# A minibinder against a rust fungus RNase H-like domain

The starting design is a 74-residue minibinder with two helices joined by a long loop. Its target is a reverse transcriptase RNase H-like domain-containing protein from Austropuccinia psidii MF-1, possibly just one domain of it.

Target: MPDWNIPFKLYIDVCGDGLGAALHQVQCIDDKPTEESVCYISRKIAPAEARYGASQMECLCLVWALEKLHYCLDGSVFEVITDCNAVKSLLNMKTLNRNMLRWKIDIQEYRGNMTIVHKEF

Starting design: QRRRREELRRMLEAVEKQLEELEKKMFKENGDEVVFKPAGGGDGDDDGEEKERLQEEYIELMRMYRRLKRELNQ

Backbone model:
Amino acid sequence: MPDWNIPFKLYIDVCGDGLGAALHQVQCIDDKPTEESVCYISRKIAPAEARYGASQMECLCLVWALEKLHYCLDGSVFEVITDCNAVKSLLNMKTLNRNMLRWKIDIQEYRGNMTIVHKEF
Amino acid sequence: QRRRREELRRMLEAVEKQLEELEKKMFKENGDEVVFKPAGGGDGDDDGEEKERLQEEYIELMRMYRRLKRELNQ
């Protein structure tokens, strides 16, 4: 069960045929910080989405996860954990095509509450 | 309930039309961003202001679109 007063961690991951996202929290259980799973969501990519490159797929995954988890994340503080710089690059780009601009707008809806953390594995 | 959903659909259609019209000004047919060029050799600041104004309008319309879609799905 989530504690609405504790920040979330949102892990995004893309595989060859699917999008995945895991929502976690670090709660203090018996005076020890413990990372607990809140939920996991996934879906298969659509045929039209199979044409995207790896960077675009990472951005798509985040956009999809944010929309699916909107009611948990809207108004909450959270980190997005990704192993790719694609999202940070998208947010810094000045020239975007229509799809990428829509993705940037959707992601920036959370800019006041969201931090993107790139973890190398 | 039926009236509210019908009103939301009408609002969504209006926003979709406005987005489509704005996208024609902002993007080429292949989806790439339009490069704003002064037609009469005018002030480049005017072109920068027009691009920024269009982007701000697009952002607001997209946020409204998402809100309406969420309400329809409730």

The binder's second helix lays Tyr58, Ile59 and Met62 against target Ile105. Further along, its Arg66 pairs with target Asp106, and its Arg70 with target Glu67 and Glu109. From the first helix, Glu23 reaches target Arg98 and Arg102, while the loop meets Arg98 through Phe27 and the backbone of Gly31.

Every structure and outcome here is computed, and none is confirmed by experiment. Each variant is made from the best design so far, the working design, and judged against it.

## The second helix and the loop

We begin with Glu13 to Pro and Met62 to Phe, and the variant is predicted to bind much more tightly. Position 13 has no lasting target contact before or after. Phe62, like the methionine, lies against target Arg102 and Ile105. Its broad, rigid ring may cover their hydrocarbon surfaces better, though we cannot separate the two edits. Both enter the working design.

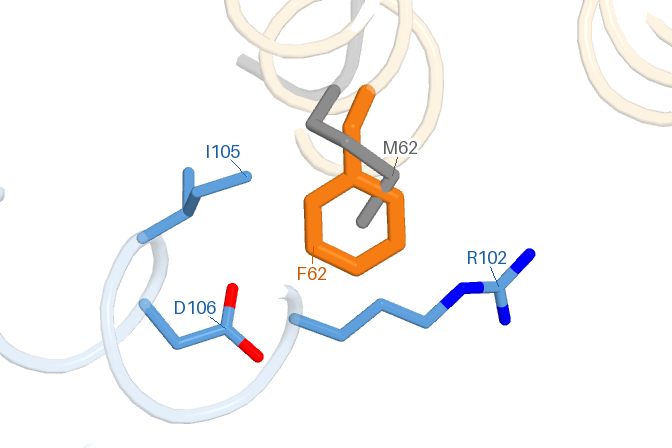
Met62 to Phe, with the old side chain in gray, the new in orange, and target Arg102, Ile105 and Asp106 in blue. Only one of the repeated predictions is pictured each time, with dashes for its possible hydrogen bonds; only those that persist from model to model count as bonds in the text.

Now take Glu33 to Trp with Arg70 to Tyr. The pair is predicted to be severely damaging and is dropped. Where Glu33 only grazes the target's loop, Trp33 rests on Thr95 and hydrogen-bonds to the Leu96 backbone. Tyr70 still touches target His70, but being neutral it gives up the salt bridges to Glu67 and Glu109. That loss may outweigh the gains, even with binder Arg63 now pairing with Glu109.

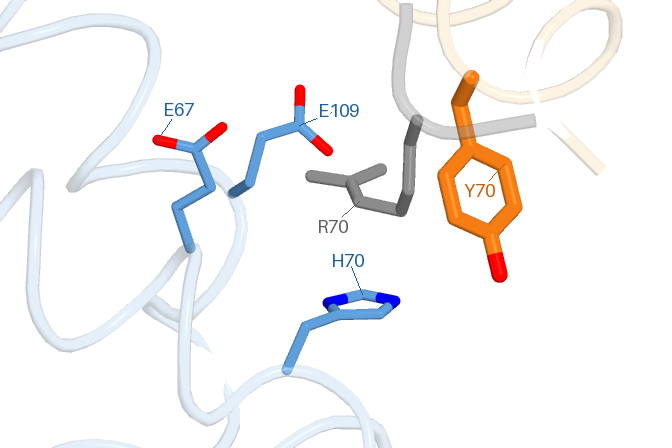
Arg70 to Tyr beside target Glu67, His70 and Glu109.

With Phe62 to Asp and Arg70 to Gln, predicted binding is far weaker, so neither stays. The binder cannot be placed reliably, which leaves us reasoning from the old contacts. Aspartate would put a charge beside the target's hydrophobic Ile105, and glutamine cannot form the arginine's salt bridges.

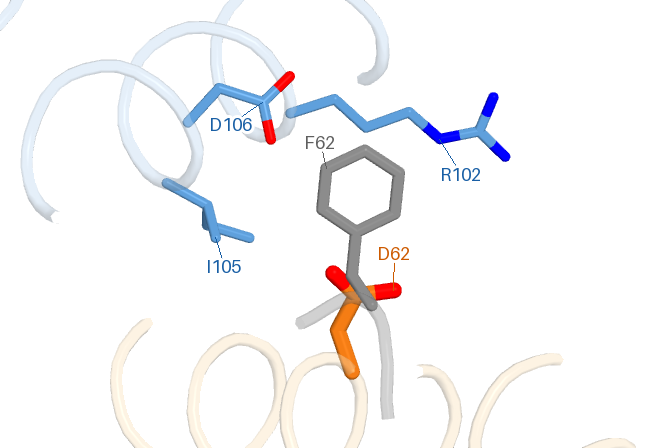
Phe62 to Asp among target Arg102, Ile105 and Asp106.

Combining Leu19 to Tyr, Asp32 to Leu and Phe62 to Lys is predicted to do heavy damage, and the working design stands. Again the pose is uncertain. Beforehand, Leu19 has no stable target contact and Asp32 only brushes target Asn97. Suspicion therefore falls on Lys62, which would bring a positive charge beside target Arg102, although the other edits could contribute.

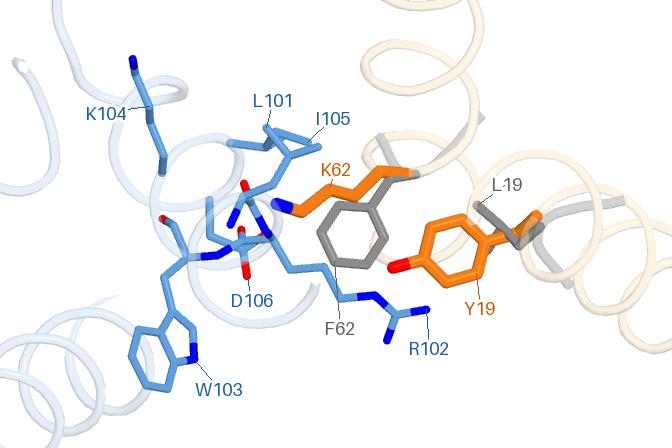
Phe62 to Lys and Leu19 to Tyr, laid onto the earlier pose near target Leu101 through Asp106.

Next come Lys37 to Pro and Ile59 to Ala, which are predicted to be advantageous and are carried forward. Neither residue at 37 engages the target, the smaller Ala59 still reaches target Ile105, and binder Glu33 settles against target Thr95. Proline may steady the loop, or alanine may let the helix sit more comfortably.

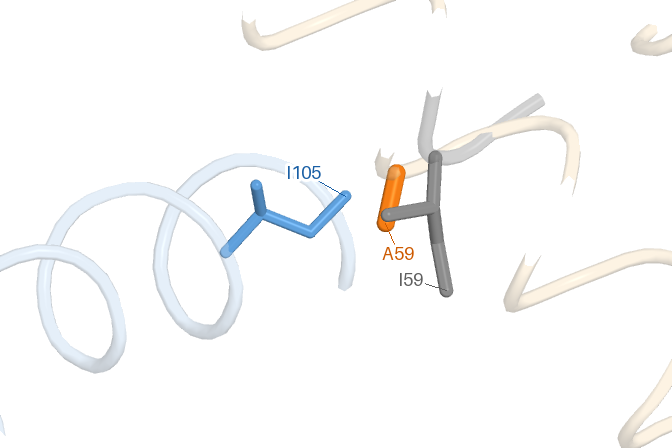
Ile59 to Ala next to target Ile105.

## Around the target's Arg98 and Thr95

What about Glu23 to Gln with Glu33 to Asn? This variant is predicted to bind much more weakly and is set aside, with no trustworthy pose to inspect. In the working design, Glu23 forms salt bridges with both target Arg98 and Arg102. Glutamine has nearly the same shape without the charge, a plausible cause, although the edit at 33 may also disturb the contact with target Thr95.

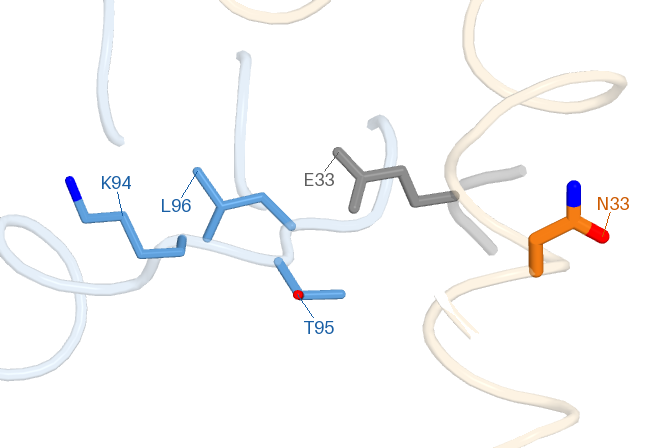
Glu33 to Asn, overlaid on the earlier pose by target Lys94, Thr95 and Leu96.

Another variant brings together Glu23 to Asn, Phe27 to Leu and Gly31 to Phe. The predicted damage is large, and none is kept. Its placement is unclear, but all three original residues meet target Arg98. The edits remove a charge, an aromatic ring and a glycine whose flexibility may permit the backbone hydrogen bond, so any of them could matter.

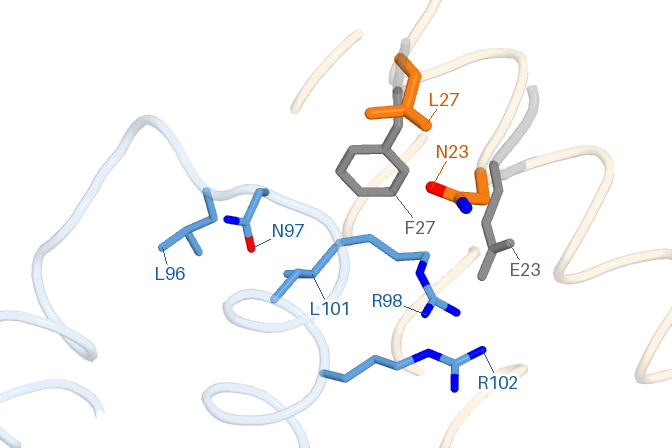
Phe27 to Leu and Glu23 to Asn on the earlier pose, with target Asn97, Arg98, Leu101 and Arg102.

Further along the loop, Val34 to Pro and Phe36 to Ile are predicted to be tolerated, with too little change to adopt them. Pro34 picks up a contact with target Thr95 as binder Glu33 loses its own, which looks like an even trade. Position 36 makes no steady contact either way.

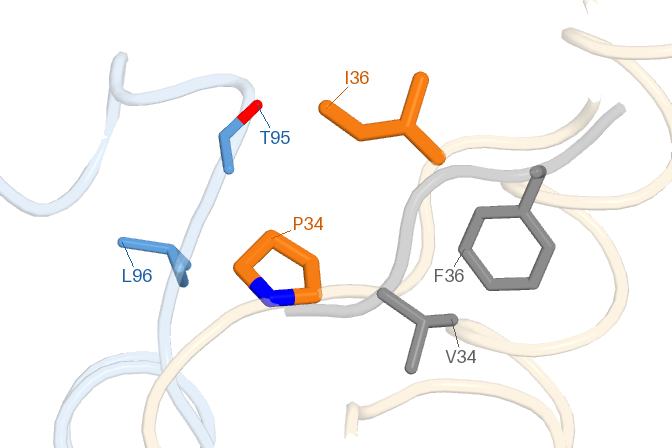
Val34 to Pro and Phe36 to Ile near target Thr95 and Leu96.

For Glu23 to Lys with Gln74 to Asn, the prediction is far weaker binding, and the variant is discarded. No dependable pose emerges. Gln74 has already lost its initial hydrogen bond to target Tyr71, so the likelier cause is the charge reversal at 23, which would face two target arginines.

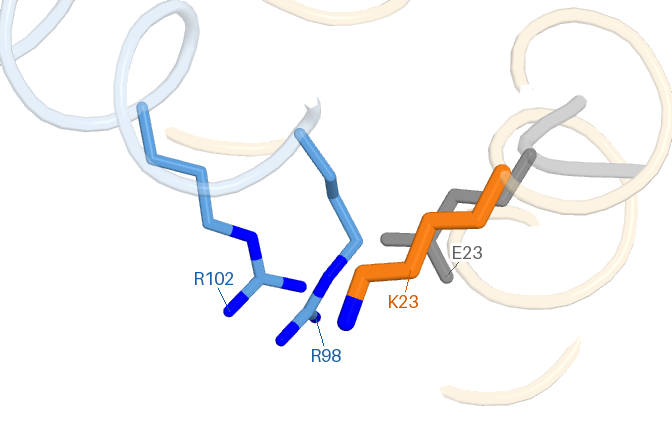
Glu23 to Lys, placed on the earlier pose beside target Arg98 and Arg102.

Consider Glu23 to Asp and Phe27 to Trp. Together they are predicted to be strongly damaging, and we leave them behind. Asp23 keeps the salt bridge to target Arg98 but misses Arg102, presumably because it is one carbon shorter. Trp27 retains the phenylalanine's contacts and adds target Leu101 and the Leu96 backbone. Meanwhile binder Glu33 leaves target Thr95, and binder Lys51 loses its hydrogen bond to the target's Lys94 backbone. New contacts in one place can come with losses elsewhere.

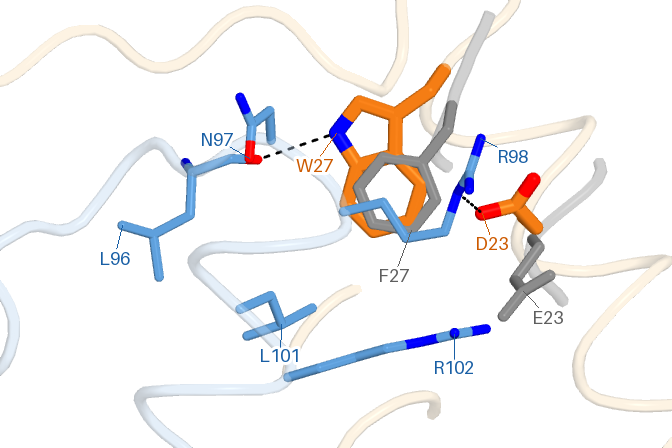
Phe27 to Trp and Glu23 to Asp among target Leu96, Asn97, Arg98, Leu101 and Arg102.

## The long loop and its flanks

With Glu29 to Asn, Asp32 to Glu and Glu57 to Gln, the binder is predicted to bind more tightly, and all three join the working design. Positions 29 and 57 have no regular target contact in either form. Where Asp32 just skims target Asn97, the longer Glu32 forms a salt bridge with target Arg51. Binder Val34 also takes over target Thr95 from Glu33 and adds Leu96. The extra reach is an attractive explanation, but no variant isolates it.

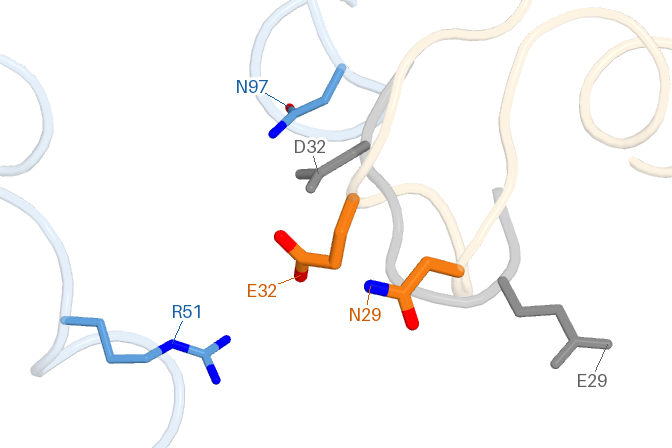
Asp32 to Glu and Glu29 to Asn near target Arg51 and Asn97, with the old binder laid onto the new pose.

Pro38 to Ile, Glu52 to Arg and Asn73 to Ala leave predicted binding about the same, so the working design is unchanged. None of these positions holds the target before or after. Binder Arg70 loses its salt bridge to target Glu109, suggesting that this particular pairing is dispensable here.

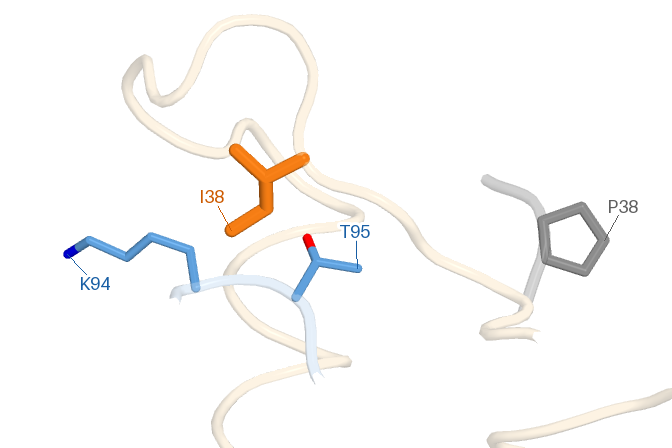
Pro38 to Ile by target Lys94 and Thr95, with the old binder fitted to the new pose.

Pairing Phe27 to Leu with Arg66 to Lys is predicted to weaken binding sharply, and neither is retained. Lys66 keeps the bridge to target Asp106 and adds Glu67, but Leu27 loses the ring's hold on target Asn97 and Arg98, and the binder shifts. Its Gly31 hydrogen bond and Val34 packing disappear, while its Glu33, Val35 and Phe36 find new contacts. The ring may help position the whole loop, though the lysine could also drive the shift.

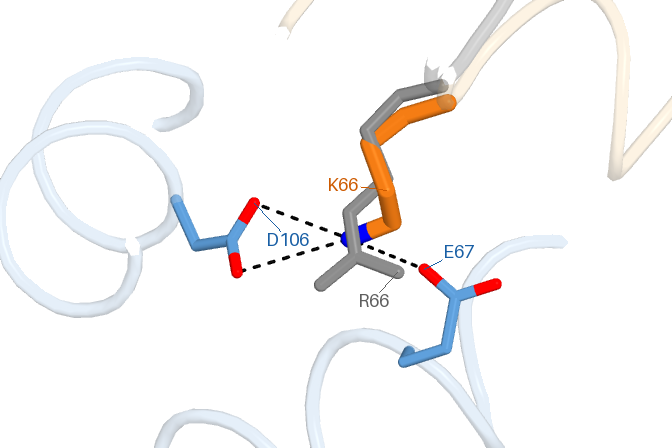
Arg66 to Lys with target Glu67 and Asp106.

Then we have Phe27 to Met, Glu32 to Met and Tyr58 to Leu, predicted to be very damaging and not taken up. Without a credible pose, we can only say what is at risk: the Phe27 packing, the bridge to target Arg51, and the tyrosine's packing against target Leu101 and Ile105. Leucine also lacks a hydroxyl for hydrogen bonding to target Arg102.

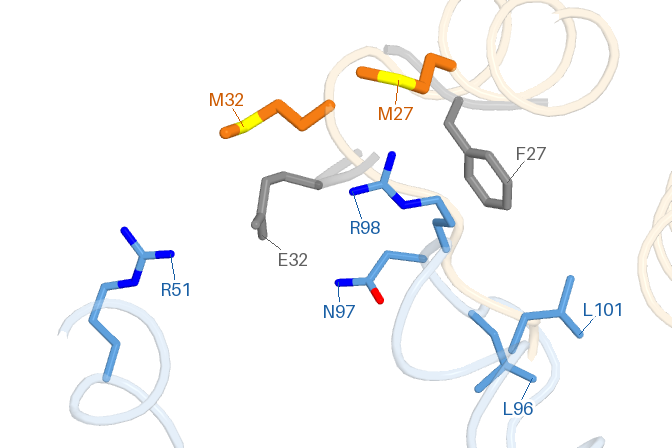
Phe27 to Met and Glu32 to Met, superposed on the earlier pose with target Arg51, Asn97, Arg98 and Leu101.

Gln1 to Ser with Pro38 to Ile is predicted to be neutral and is not adopted. Neither site has a persistent target contact, old or new. Both variants containing Ile38 thus suggest that the proline there is not essential.

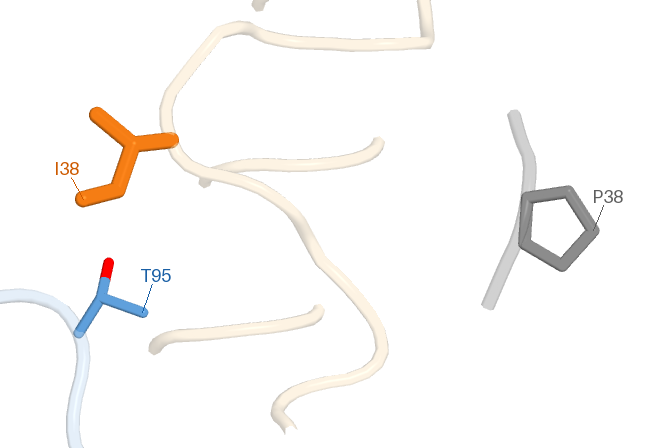
Pro38 to Ile near target Thr95, with the old binder overlaid on the new pose.

On the second helix, Lys51 to Ile and Arg63 to Glu are predicted to be tolerated without clear gain, and the working design stays. Ile51 gives up the hydrogen bond to the target's Lys94 backbone, but binder Gln55 supplies one and also meets target Leu101, which may compensate. Glu63 leans on target Ile105, which the arginine hardly reaches.

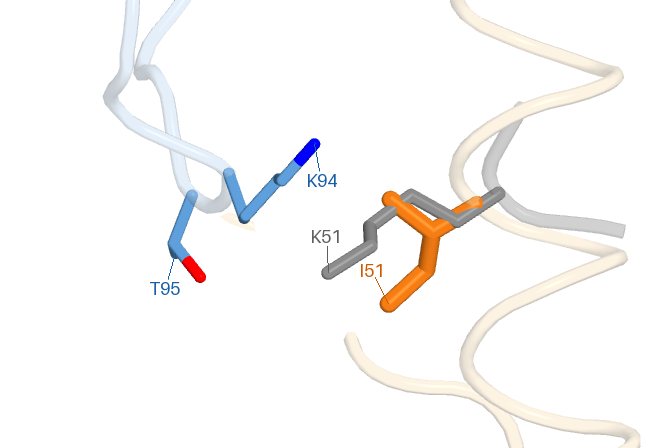
Lys51 to Ile beside target Lys94 and Thr95.

## The whole interface

The best design carries Glu13 to Pro, Glu29 to Asn, Asp32 to Glu, Lys37 to Pro, Glu57 to Gln, Ile59 to Ala and Met62 to Phe. It is predicted to bind far more tightly than the start, with a confidently modelled interface.

Final design: QRRRREELRRMLPAVEKQLEELEKKMFKNNGEEVVFPPAGGGDGDDDGEEKERLQEQYAELFRMYRRLKRELNQ

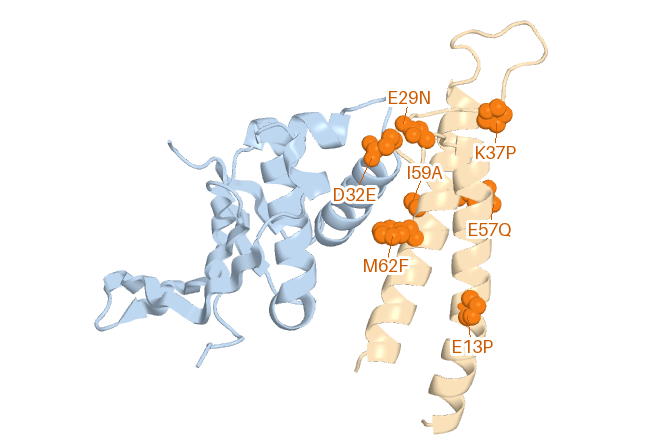
The final complex, with the target pale blue, the binder pale orange and side chains that differ from the start as orange spheres.

So what does this target want? Because the edits come in groups, each preference is an inference. Over target Leu101, Arg102 and Ile105, the predictions favor aromatic rings at binder positions 58 and 62, with a small alanine sufficing at 59. Around target Arg98 they favor Phe27, Gly31 and a glutamate at 23, long enough to reach Arg102 as well. Complementary charges complete the interface: binder Glu32 for target Arg51, and binder Arg66 and Arg70 for target Asp106, Glu67 and Glu109.

The predictions argue against charged residues at 62, against shortening, neutralizing or reversing the acid at 23, against replacing Phe27, and against removing the positive charge at 70. They leave more freedom at binder positions 34, 36, 38, 51 and 63.